Engineer: The target is a DUF2630 family protein from Actinomycetes: MYAGRRSDPGRHEHLTVLLDEVHSARARLESARHDKRLAEQQALRQALLDALDAYADALAAAGVPLPHRLRSEIDLYRGLRGRG

The starting binder is a nanobody: EVQLVESGGGLVQPGGSLRLSCAASGFTLDFYWMSWVRQAPGKGLEWIGRIFASGATLYNPSLKSLVTISRDNSKNTLYLQMNSLRAEDTATYYCARSSGSGSASYYGPAGMEYWGQGTTVTVSS

Analyst: None of these binders has been made or assayed, so all structures and binding effects are predictions.

Engineer: What does p.Gly100Lys do? This binder glycine, in CDR3, only grazes target Asp50.

Analyst: The variant ranks better and becomes the reference. Lys100 rests against Asp50 and forms a salt bridge. That charge pairing probably helps, though the pose also shifts, bringing binder Trp47 and Leu58 to target Pro9, and binder Asn60 to target Ser7.

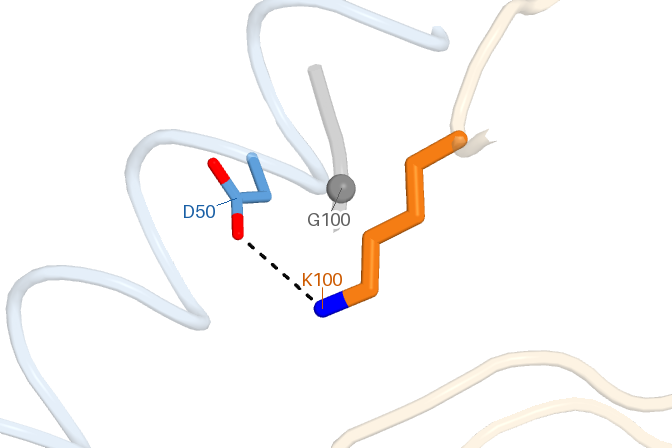
The p.Gly100Lys site, with the old residue gray, the new one orange and target Asp50 blue. Dashes in these pictures mark polar contacts in a single prediction; the text follows the consensus of the predictions, so the two can differ.

Engineer: In CDR1, binder Phe31 lies against target Ala43 and Leu44. How does p.Phe31Leu fare?

Analyst: It is a predicted gain and is carried forward. Leu31 only brushes target Arg28, Ala43 and Leu44, so the contacts do not explain the improvement.

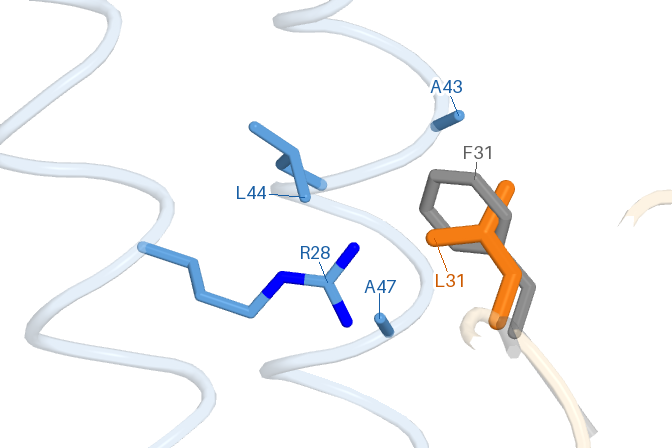
The p.Phe31Leu site with target Arg28, Ala43, Leu44 and Ala47.

Engineer: And p.Leu58Ile, where the CDR2 leucine meets target Pro9, Glu13 and Val17?

Analyst: Predicted affinity falls sharply. Ile58 holds no lasting contact, and the shifted binder loses framework contacts with target Ser7 and Pro9. Isoleucine branches closer to the backbone, which may fit this surface poorly despite its equal size.

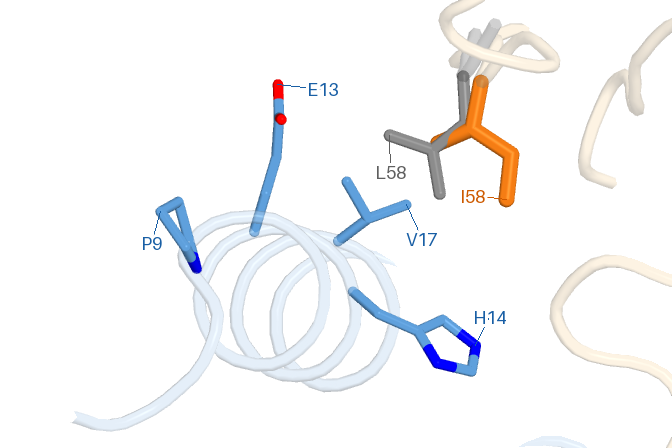
The p.Leu58Ile site with target Pro9, Glu13, His14 and Val17.

Engineer: Binder Asp30 in CDR1 has a salt bridge and a backbone hydrogen bond to target Arg28. What about p.Asp30Gln?

Analyst: It is far inferior by the score. The pose moves, and Gln30 keeps neither bond, merely skimming Arg28. Losing the hold on that arginine altogether is a plausible cause.

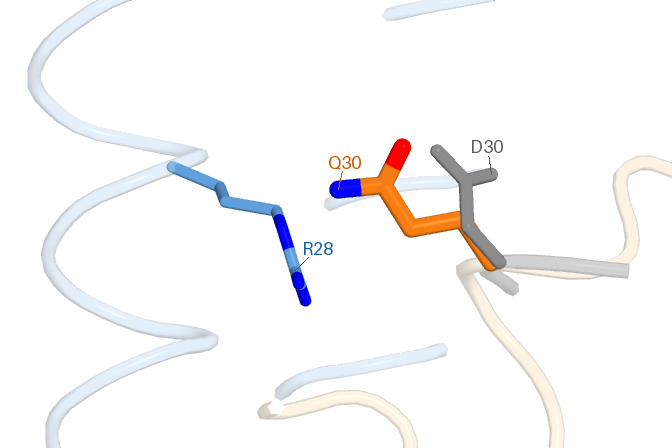
The p.Asp30Gln site with target Arg28.

Engineer: Next is p.Trp33Arg. This CDR1 tryptophan contacts target Leu18, Glu21 and Ala54, and hydrogen-bonds to Glu21.

Analyst: That ranks worse. Arg33 forms a salt bridge with Glu21 but leaves the two nonpolar residues, and in the altered pose binder Ser54 loses its hydrogen bonds to Glu21. The charge pair apparently cannot replace those bonds and the broad ring.

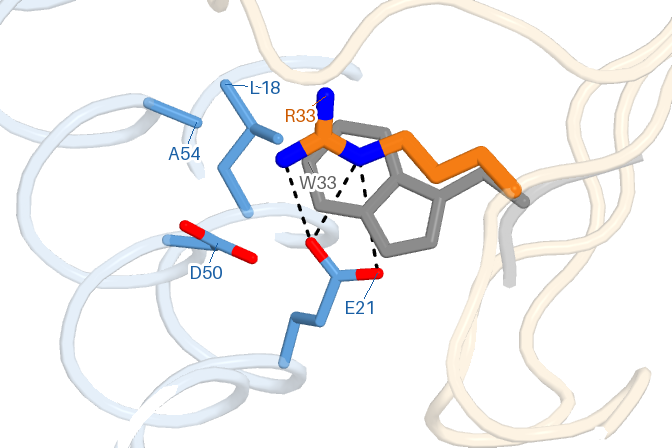
The p.Trp33Arg site with target Leu18, Glu21, Asp50 and Ala54.

Engineer: What of p.Phe52His, in CDR2, where the ring sits on target Val17 and Glu21?

Analyst: The predicted loss is large. No reliable pose emerges, so there are no new contacts to read. A smaller, more polar ring may cover this part of the helix poorly.

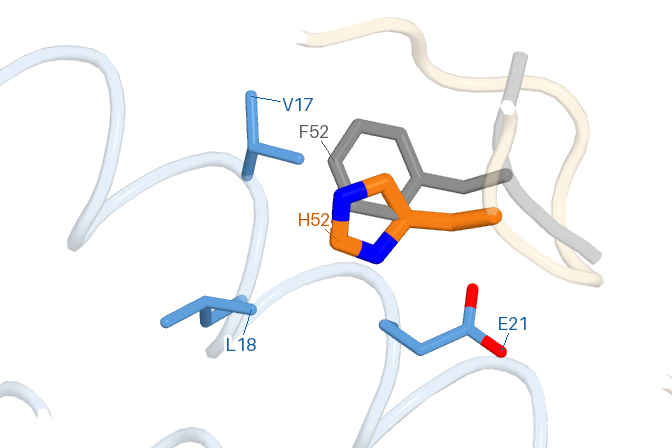
The p.Phe52His site with target Val17, Leu18 and Glu21.

Engineer: Nearby, binder Ser54 hydrogen-bonds to target Glu21 through both backbone and side chain. How does p.Ser54Pro compare?

Analyst: It ranks far worse, and the binder cannot be placed with confidence. Proline lacks a backbone amide hydrogen and restricts loop shape, either of which could disrupt bonding to Glu21.

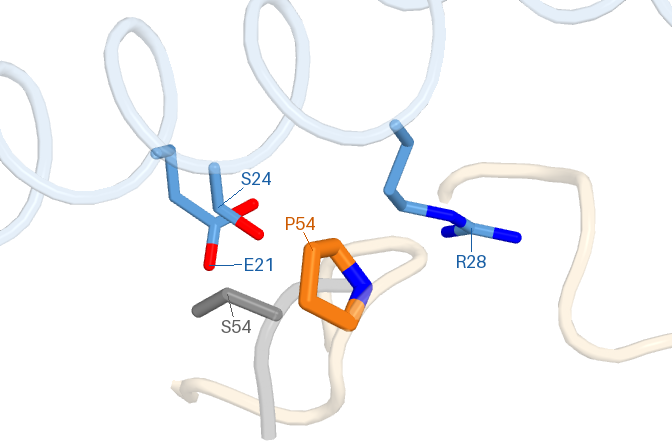
The p.Ser54Pro site with target Glu21, Ser24 and Arg28.

Engineer: In CDR3, binder Pro109 leans on target Tyr2. What happens with p.Pro109Val?

Analyst: It is expected to reduce affinity. Val109 finds no stable partner, and the binder shifts away from target Ser7 and Pro9 toward His14. These changes do not single out a cause.

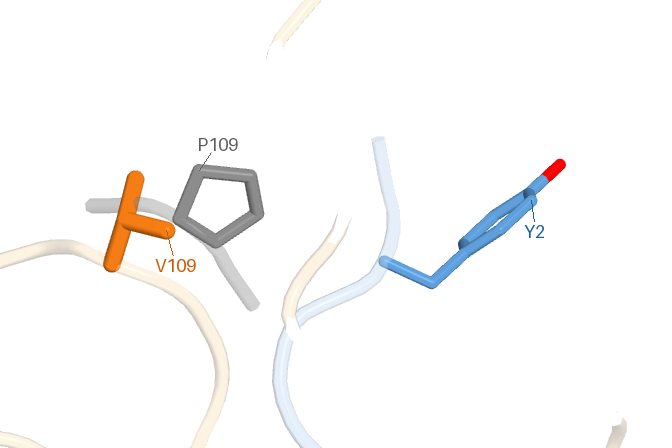
The p.Pro109Val site with target Tyr2.

Engineer: And p.Gly102Ala? That CDR3 glycine makes a backbone hydrogen bond to target His14.

Analyst: The variant is inferior by the score. The bond disappears, Ala102 gains no steady contact, and the pose changes. The loop may need glycine's flexibility or small size to reach His14.

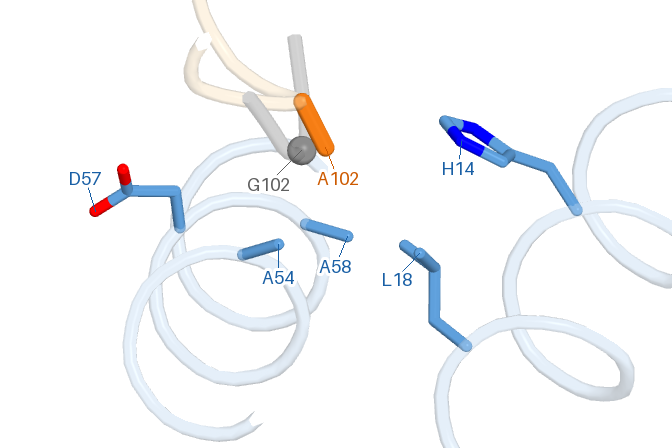
The p.Gly102Ala site with target His14, Leu18, Ala54, Asp57 and Ala58.

Engineer: Returning to binder Pro109 against target Tyr2, what does p.Pro109Leu give?

Analyst: It ranks about level, so proline stays. Like valine, leucine loses Tyr2 and shifts the pose, so that lost contact alone is unlikely to explain the valine result.

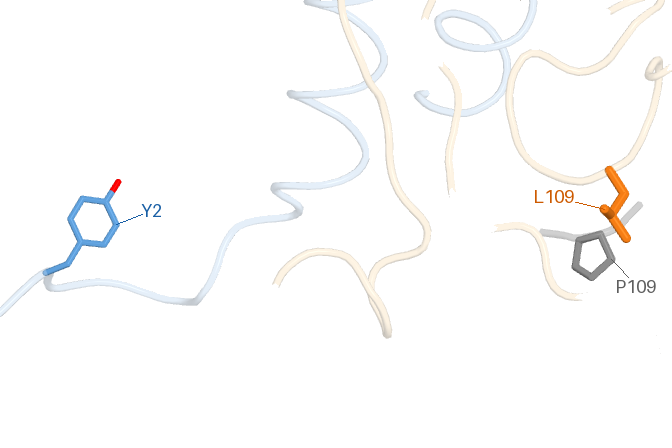
The p.Pro109Leu site with target Tyr2.

Engineer: Binder Tyr107 in CDR3 touches target Asp8, Pro9 and His14, with a hydrogen bond to the histidine. What about p.Tyr107Gly?

Analyst: Predicted affinity falls steeply. Glycine keeps none of those contacts, and as the binder moves, its Leu58 leaves target Pro9 and Val17. The tyrosine probably braces this pose against both the target's loop and its helix.

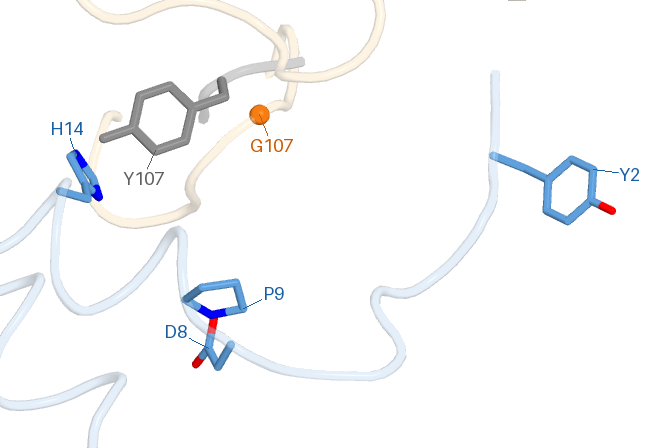
The p.Tyr107Gly site with target Tyr2, Asp8, Pro9 and His14.

Engineer: How about p.Ser54Ala, at the CDR2 serine whose backbone and hydroxyl bond to target Glu21?

Analyst: It is superior by the score and becomes the reference, joining Leu31 and Lys100. Binder Ala54 keeps the backbone bond and nestles against target Ser24, Ala25 and Arg28. A snug methyl group seems to suit this spot more than a hydroxyl does, though neighbouring contacts rearrange too.

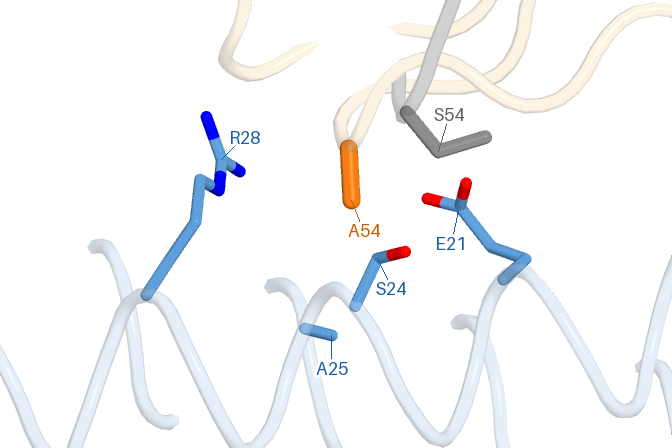
The p.Ser54Ala site with target Glu21, Ser24, Ala25 and Arg28.

Engineer: With that alanine against target Ser24, Ala25 and Arg28, what does p.Ala54Val do?

Analyst: It brings a large predicted loss. Val54 still bonds to target Glu21 through its backbone but leaves those three residues, and binder Ala53 loses its backbone bond to Arg28. The branched side chain is probably too bulky and displaces the loop.

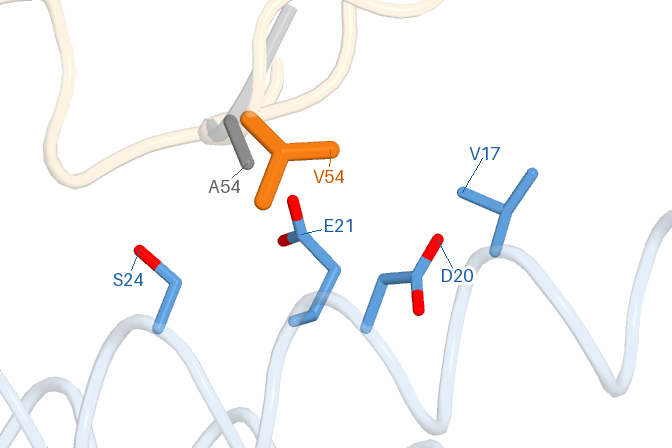
The p.Ala54Val site with target Val17, Asp20, Glu21 and Ser24, the old binder overlaid on the new pose.

Engineer: Binder Ser98 in CDR3 has no persistent target contact. And p.Ser98Gly?

Analyst: Predicted affinity is essentially unchanged, and the reference stands. Gly98 has no partner either, although a shift brings binder Tyr106 against target Ala58.

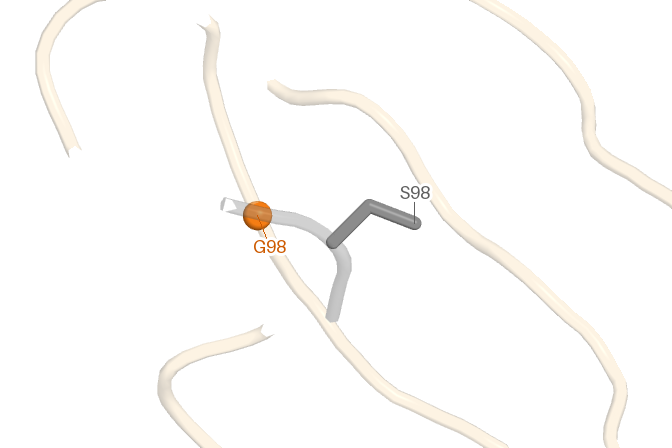
The p.Ser98Gly site, with no target residue near enough to show.

Engineer: What about p.Ser103Tyr, where the CDR3 serine just brushes target Asp57?

Analyst: The two are comparable by the score, so serine remains. Tyrosine also only skims Asp57, suggesting that its ring adds little useful surface.

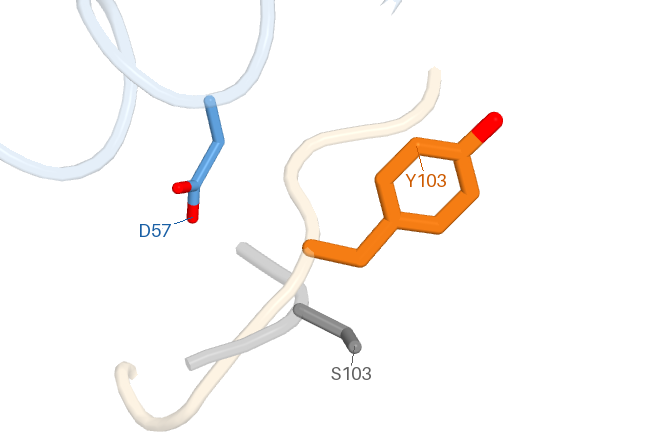
The p.Ser103Tyr site with target Asp57.

Engineer: In the current reference, binder Pro109 has no lasting target contact. How does p.Pro109Asp rank?

Analyst: About the same, and it is not kept. Aspartate does not engage the target either, so its charge presumably has little to act on.

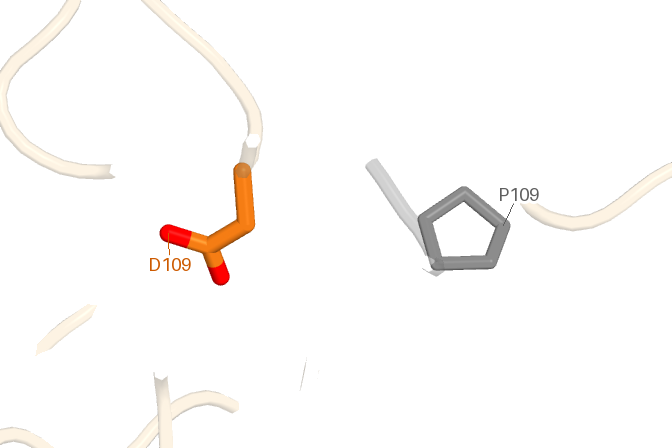
The p.Pro109Asp site, the old binder overlaid on the new pose, with no target residue near enough to show.

Engineer: Its neighbour Gly108 also lacks a steady partner. What does p.Gly108Arg do?

Analyst: There is no clear predicted gain or loss, so glycine stays. The pose moves, but Arg108 forms no stable contact, which may be why its bulk is tolerated.

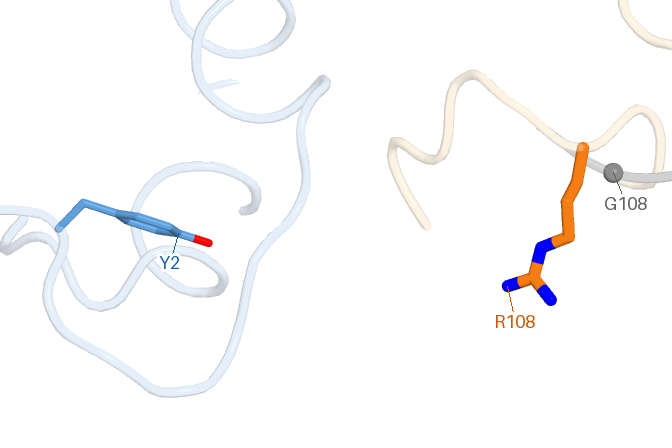
The p.Gly108Arg site with target Tyr2.

Engineer: Binder Asp30 still has its salt bridge and backbone bond to target Arg28. What about p.Asp30Leu?

Analyst: Predicted affinity holds about steady, and aspartate is retained. Leu30 gives up the salt bridge but keeps the backbone bond. Glutamine loses both, so the backbone bond may matter more, although the two variants start from different references.

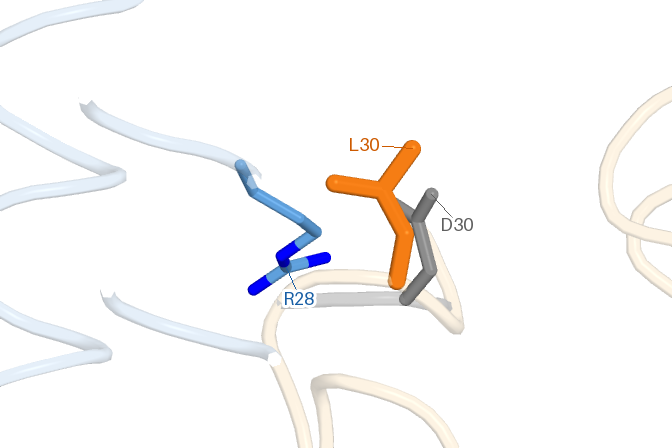
The p.Asp30Leu site with target Arg28.

Engineer: Which design is best overall?

Analyst: The one carrying p.Phe31Leu + p.Ser54Ala + p.Gly100Lys, which ranks far better than the start and has a confidently predicted interface: EVQLVESGGGLVQPGGSLRLSCAASGFTLDLYWMSWVRQAPGKGLEWIGRIFAAGATLYNPSLKSLVTISRDNSKNTLYLQMNSLRAEDTATYYCARSSKSGSASYYGPAGMEYWGQGTTVTVSS

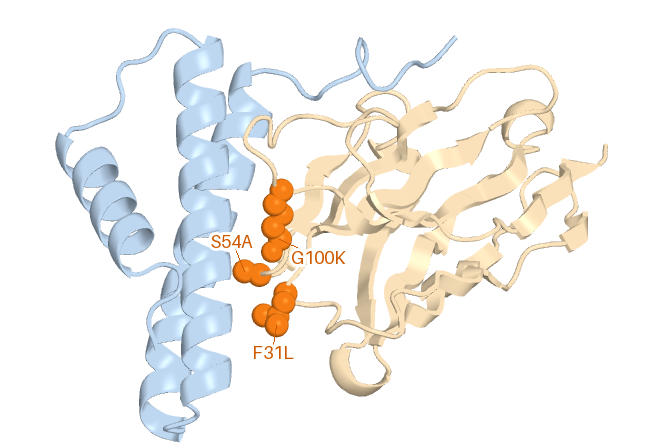
The final complex, with the target pale blue, the binder pale orange and side chains that differ from the start as orange spheres.

Engineer: What does this target want from a binder?

Analyst: The predictions favor a CDR2 whose backbone, from residues 53 to 56, hydrogen-bonds to target Glu21, with a small alanine at binder position 54. Around it they favor nonpolar side chains of the right shape on the target's helices: binder Phe52 on Val17 and Leu18, binder Leu58 on Glu13, His14 and Val17, binder Trp33 on Asp50 and Ala54, and binder Leu31 on Ala43.

They also favor a lysine at binder position 100 facing target Asp50, and a backbone bond from binder position 30 to target Arg28. Framework Lys64 pairs with target Glu13, though no variant probes it. Binder Gly102 and Tyr107 are preferred to their replacements, even though neither is among the final design's steady contacts.

The substitutions to avoid, by these predictions, are proline or valine at binder position 54, histidine at 52, arginine at 33, isoleucine at 58, glutamine at 30 and valine at 109. Added bulk or charge at 103, 108 or 109, where it finds no firm partner, brings no predicted gain.